The binder covers a largely hydrophobic stretch of β-strands on its target, along with the helices and loops around them and a few charged side chains at the rim. The target is a glyoxalase-like domain-containing protein from Actinomyces, and the binder is a 64-residue minibinder that lays two helices across this surface.

Target sequence: MQLGHVIYKVKDLSRAVADFEARGFAVEYGTVKRPYNALIYFSSGPYLELLARAGMPSLLGRLLALGPRGGAARRFLSWDRGPEGVCGLCLEGDASELEEGTTLLSSKGLRLKPKRVDPHGRELRYEVFFPDDVALPFLMSHFSTEPRPRDFTHPNGSAPSPTSPTRCPSASGTPSSG

Starting binder sequence: SVFFKQKFVDMAAKIFNIAMSKIQELPKNNGSLSGKEKARHYRTVDKIIDEFDEFKKDFKLLVV

Modelled complex:
């Protein structure tokens, strides 16, 4: 498992997107039609999710909170009704890492296989596991198609740090060997 | 703008630290894990902590 993304609750999605764009981040809505989230990707590593709503109706969420999926319902209700701010943490891995992490984190939780169509027309399918303990991170698989842009730097110059010592190509035709 | 960036980083660190503290303790309560499995778990936690430290740097540019 590795760090997948952080969720930041916002009350007004379009205003939040404009605020991050004004600070020089490229921001992508999660869907074209009635978006409930927006993503700030980097070419590699964890990303930020701006979340306006998880879509849990208040009455349904309160009823589900009394049942066997109560932990997940409480998490979704807290995202929908909570204050603006960081509210979620997701760890990401392949299928074996997801199964191992699910077993280690909790015997109780909600497993889902969500999908969405992004603004580029890509169908993003994945699995998630929401432990009943809302203080634990939730787990997800990799997306069925990689949404991160390749060789990308935000307009403000933000990009992921290298995972190994920086290897810069020589400028002006003096190649260095790696 | 400074308020927004500092509030974001502080809030993210709080949620992250609570989550990592809970995850770090999980092997202590699972007698079915081998010593090798526990060691792998702790290395995974350390890797995730490093990834979060790098992630916070990606948002330093919110401050003008």

All structures and binding outcomes here are computed, with none measured experimentally. Each variant puts one mutation into the working design, meaning the best binder so far, and is judged against it.

## Variant 1: F55->L

F55->L is predicted to be unfavorable for binding. In the binder's second helix, F55 rests against target V6, P46, Y47 and L48. Leucine is hydrophobic too but may be too small to cover that patch. The variant cannot be placed reliably on the target, so its contacts are unknown, and F55 stays.

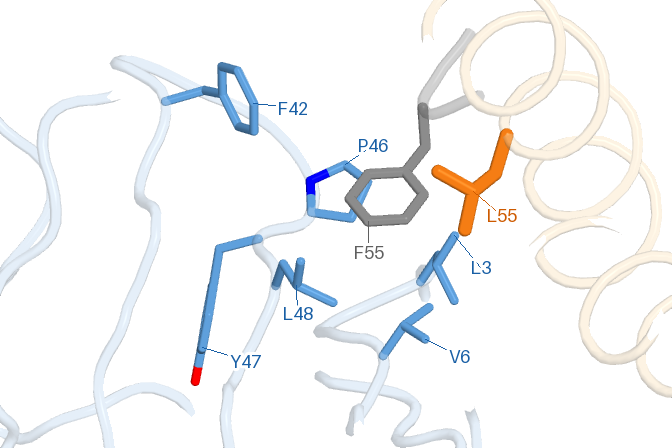
F55->L laid onto the earlier pose, with the old side chain gray, the new one orange and target residues including V6, P46, Y47 and L48 blue. Only one of the repeated predictions is pictured each time, with dashes for its possible hydrogen bonds; only those that persist from model to model count as bonds in the text.

## Variant 2: F8->D

After F8->D, the binder is predicted to hold the target far more tightly than the working design does. F8, in the first helix, touches target Y8, L48 and V86, whereas aspartate keeps only Y8. Binder V2 now settles against target Y8 and A16 and hydrogen-bonds through its backbone to target D19, while binder M11 and E54 lose target G85 and S161, respectively. Removing the ring may let the binder's N-terminal loop fit better. This becomes the working design.

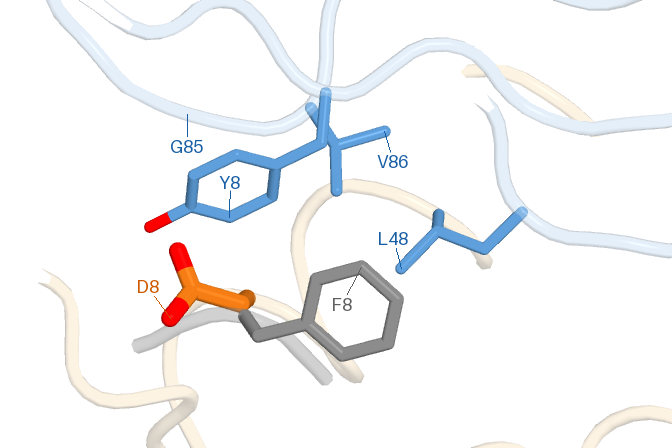
F8->D beside target Y8, L48, G85 and V86.

## Variant 3: F59->W

With F59->W, predicted binding suffers badly. F59, in the second helix, contacts target V6 and L48, but tryptophan retains only V6. Binder F3 gains a hydrogen bond to target Y8, while those from binder K47 and L62 to target M1 and R23 disappear. The larger ring probably crowds the site, and F59 stays.

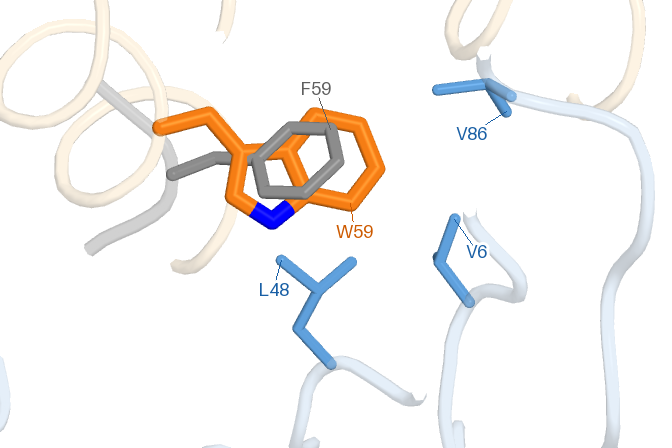
F59->W with target V6, L48 and V86.

## Variant 4: K22->I

Think of K22->I as a large downgrade to predicted binding. K22, in the first helix, lies against target A135 and L136 and forms a salt bridge with target D133. Isoleucine preserves the packing but cannot pair with the acid, which points to the charge as the important part. The lysine is kept.

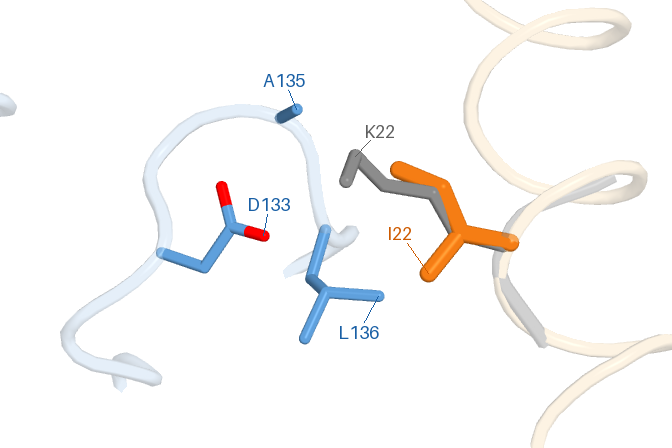
K22->I near target D133, A135 and L136.

## Variant 5: F55->V

F55->V is computed to be unfavorable for binding. In the working design, the ring spans target L3, V6, F42, P46 and Y47. Valine reaches only L3 and P46, and binder K47 loses its hydrogen bond to the backbone of target M1. A short, branched side chain seems unable to fill this site, so the variant is set aside.

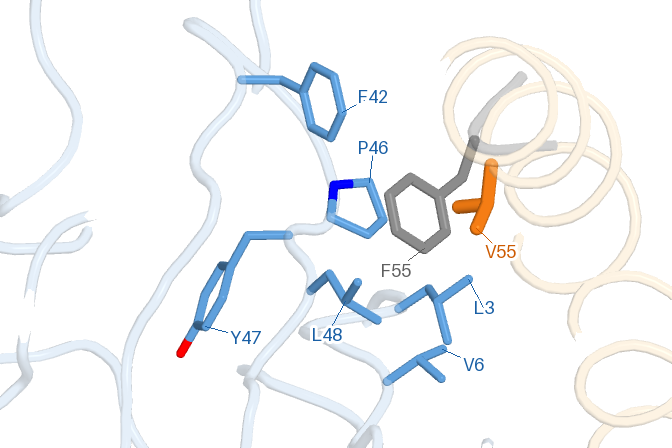
F55->V among target L3, V6, F42, P46 and Y47.

## Variant 6: K22->M

After K22->M, the modelled grip is far looser than the working design's. No dependable pose emerges, so the new contacts cannot be read. Methionine is long and flexible like lysine but uncharged, which again suggests that the salt bridge to target D133 matters. K22 remains.

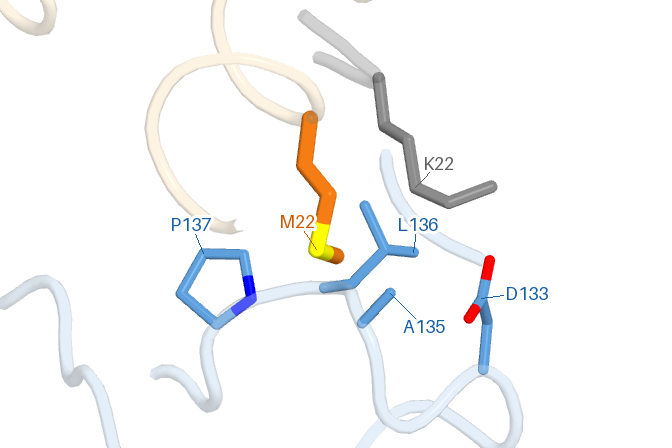
K22->M laid onto the earlier pose, with target D133, A135, L136 and P137.

## Variant 7: F55->N

As for F55->N, predicted binding suffers severely. Asparagine keeps target L3 and P46 but gives up V6, F42 and Y47, and the binder shifts. Binder F59 and L61 find new contacts, while the first helix loses some with target V86, L136 and L104. A small polar amide is probably a poor match for this hydrophobic patch, and it is not kept.

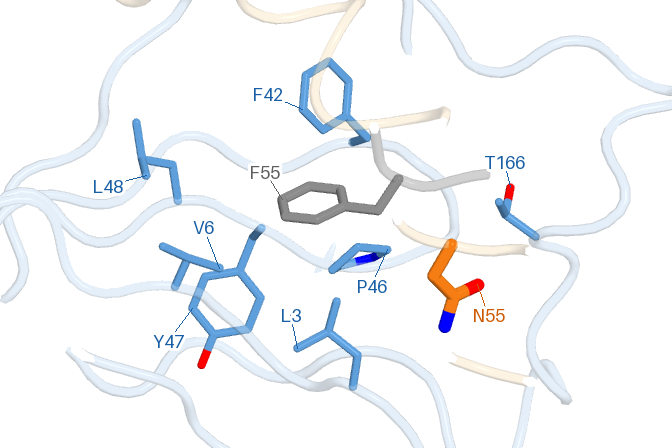
F55->N with target L3, V6, F42, P46 and Y47.

## Variant 8: F16->N

F16->N amounts to a large downgrade in computed binding. Both the old and new side chains at this first-helix position touch target L89, so the contacts alone do not explain the drop. An amide may simply bury a leucine less favorably than a phenyl ring does. F16 stays.

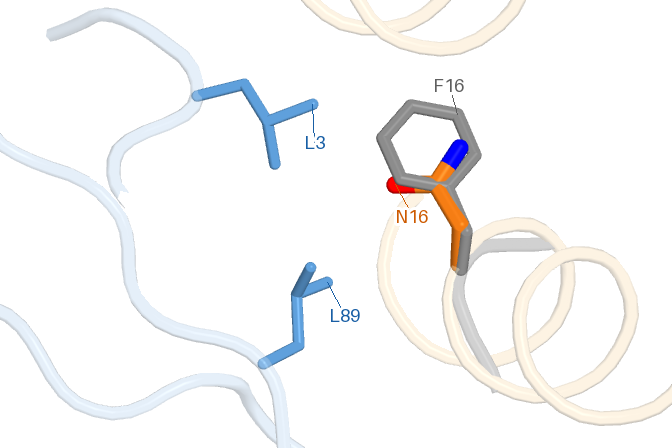
F16->N beside target L3 and L89.

## Variant 9: P27->I

P27->I is predicted to be favorable for binding. The proline, in the first helix, has no consistent contact with the target, whereas isoleucine reaches target L104. Binder L26 trades target L104 for L136, and binder H41 picks up target E100. The added hydrophobic contact is a plausible cause, and removing proline may also help the helix. The mutation joins the working design.

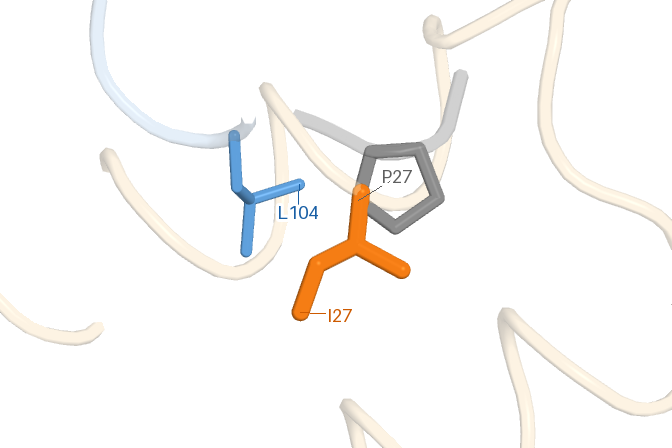
P27->I next to target L104.

## Variant 10: I18->K

After I18->K, the binder is expected to hold on about as tightly as the working design does. I18, in the first helix, only grazes target A135. Lysine makes fuller contact there, but binder K47 loses its hydrogen bond to target M1. The position seems peripheral enough to accept a charge, though without a gain I18 stays.

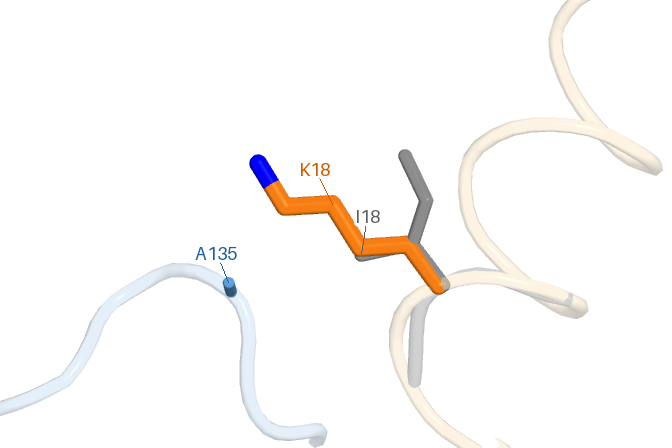
I18->K next to target A135.

## Variant 11: L26->N

With L26->N, predicted binding is essentially unaffected. This first-helix leucine leans on target L105 and L136. Asparagine instead hydrogen-bonds to the backbone of target L104 and L105 and touches S106, while binder F3 and V64 lose target R23. The polar bonds may make up for the lost packing. The working design keeps L26.

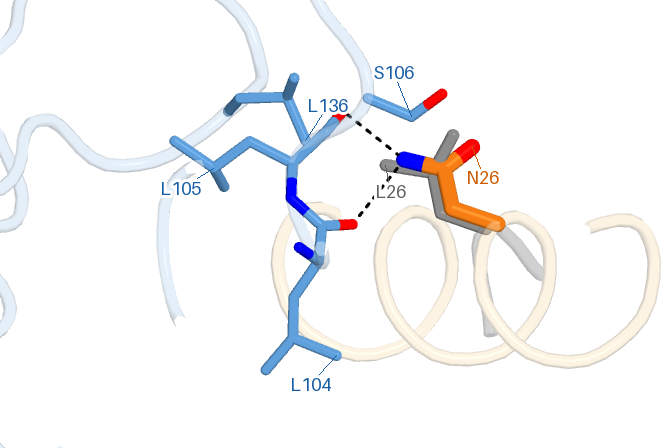
L26->N with target L104, L105, S106 and L136.

## Variant 12: F16->Y

Think of F16->Y as a downgrade to modelled binding. Phenylalanine sits against target L89, which tyrosine hardly reaches, and the hydrogen bond from binder K47 to target M1 is lost. Together with the asparagine result, this suggests that the site tolerates polar groups poorly, even on an aromatic ring. F16 is retained.

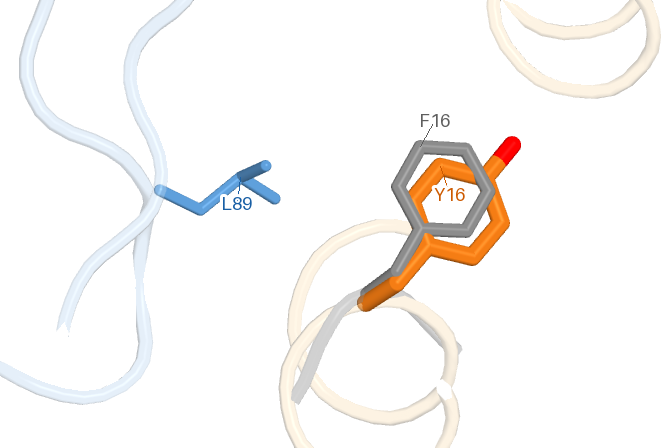
F16->Y beside target L89.

## Variant 13: F59->L

F59->L comes out as favorable for predicted binding. At this stage F59 contacts target V6, whereas leucine merely brushes target L48. Binder D58 gains a hydrogen bond to target S44, and binder F3 loses target R23. Since leucine itself touches so little, the benefit may come from letting its neighbors settle. The mutation is carried forward.

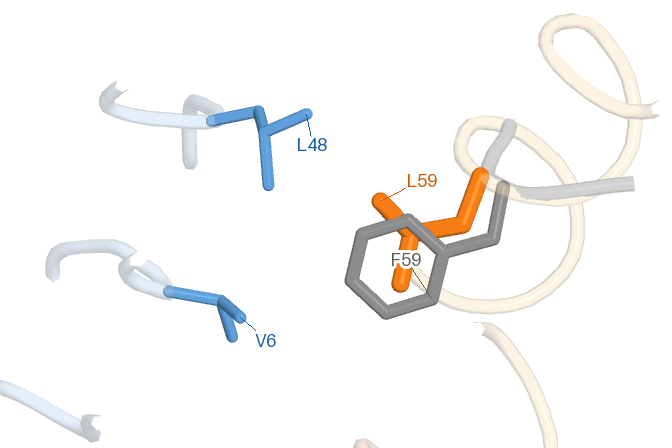
F59->L with target V6 and L48.

## Variant 14: V2->W

After V2->W, the computed hold is about as tight as the working design's. In the binder's N-terminal loop, V2 nestles against target Y8, A16 and F20, and its backbone hydrogen-bonds to target D19 and R23. Tryptophan exchanges these for contacts with target R15 and E84, suggesting that the loop has more than one workable arrangement. V2 stays.

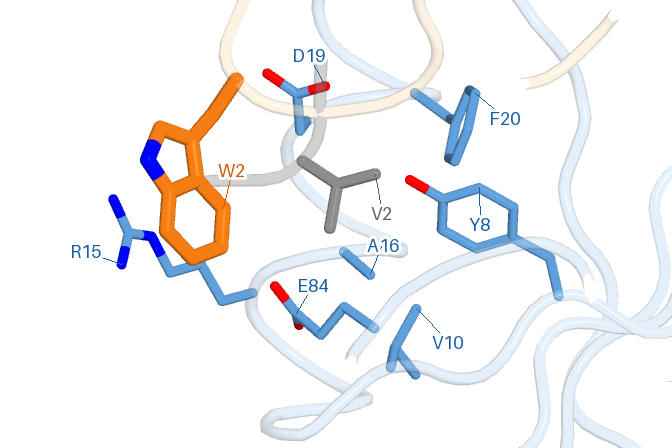
V2->W among target Y8, R15, A16, D19, F20 and E84.

## Variant 15: L59->G

In the case of L59->G, predicted binding suffers. The light touch on target L48 disappears and the pose shifts. Binder F55 loses target L3 and F42, and binder D58 also loses F42, although binder D8 gains a hydrogen bond to target Y8 and binder K60 meets target F42. Glycine may loosen the helix or remove a useful spacer, and L59 is kept.

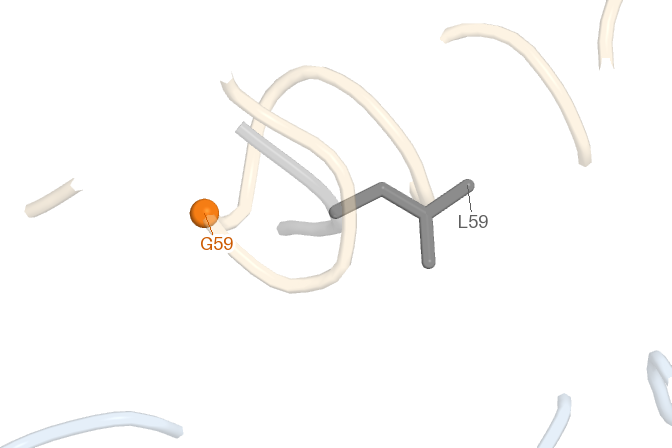
L59->G with the old binder laid onto the new pose and no target residue close enough to draw.

## Variant 16: I48->V

Consider I48->V a neutral mutation for predicted binding. I48, in the second helix, contacts target M1, Q2 and L91, while the shorter valine keeps only Q2. The reach of the extra carbon apparently adds little. The working design is unchanged.

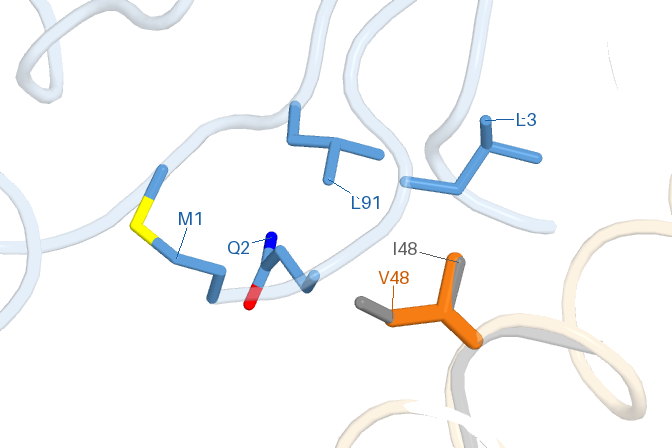
I48->V near target M1, Q2, L3 and L91.

## Variant 17: L61->M

L61->M is modelled as neutral for binding. Near the end of the second helix, L61 just skims target F25, whereas methionine lies against target F42 and S158. These contacts bring no clear benefit, perhaps because holding a flexible side chain in place has a cost. L61 remains.

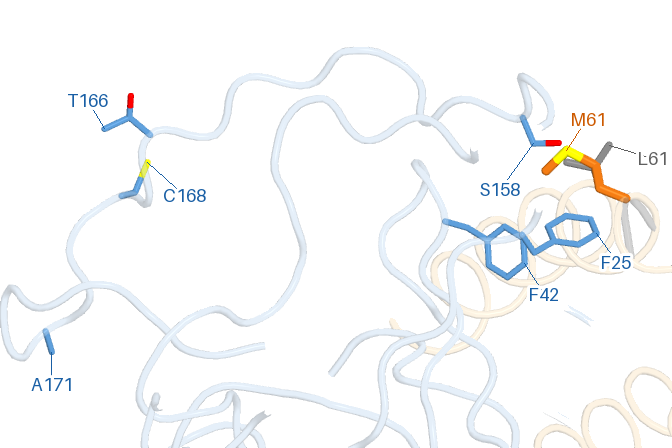
L61->M with target residues including F25, F42 and S158.

## Variant 18: I27->F

After I27->F, the binder is predicted to hold on about as tightly as the working design does. Either side chain rests on target L104. Binder L33 also reaches that leucine and the backbone of binder V63 hydrogen-bonds to target R23, but binder D58 loses its bond to target S44. Both hydrophobic residues seem to serve, and I27 stays.

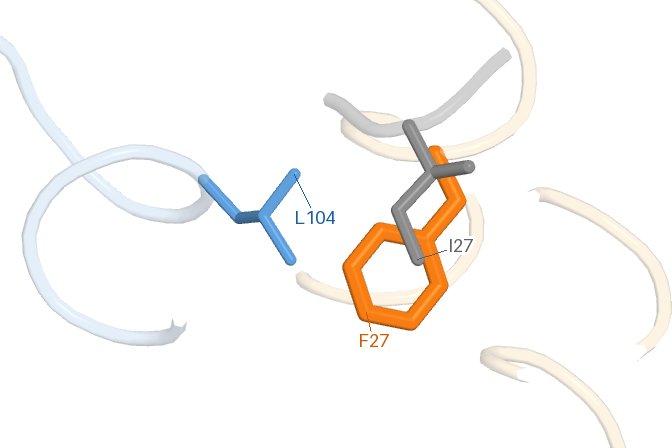
I27->F next to target L104.

## The final design and what the target wants

The best design of the series carries F8->D/P27->I/F59->L. It has a confidently modelled interface and is predicted to bind far better than the start.

Final binder sequence: SVFFKQKDVDMAAKIFNIAMSKIQELIKNNGSLSGKEKARHYRTVDKIIDEFDEFKKDLKLLVV

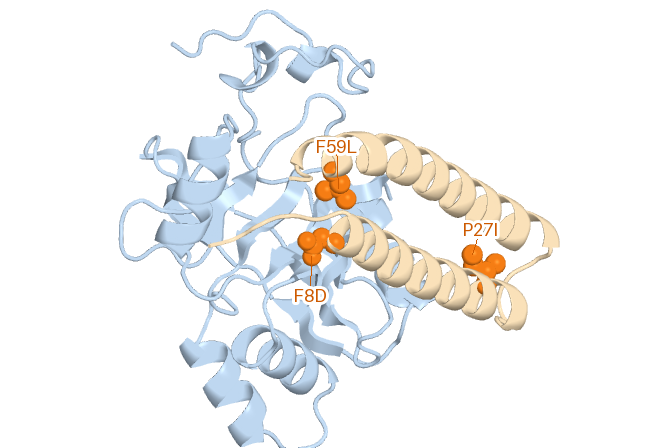
The whole final complex, with the target pale blue, the binder pale orange and the side chains of F8->D/P27->I/F59->L as orange spheres.

Among the positions tested, binder 16, 22 and 55 appear to carry the interface. The predictions favor phenylalanine at 16 against target L89, lysine at 22 paired with target D133, and phenylalanine at 55 across target L3, V6, F42, P46 and Y47.

Around these anchors, they favor aspartate over phenylalanine at binder position 8, isoleucine or phenylalanine at 27 to cover target L104, and a medium-sized leucine at 59. Binder positions 2, 18, 26, 48 and 61 each tolerate the one replacement tried. For predicted binding, avoid polar groups at 16, loss of the positive charge at 22, proline at 27, smaller side chains at 55, and either extreme of size at 59.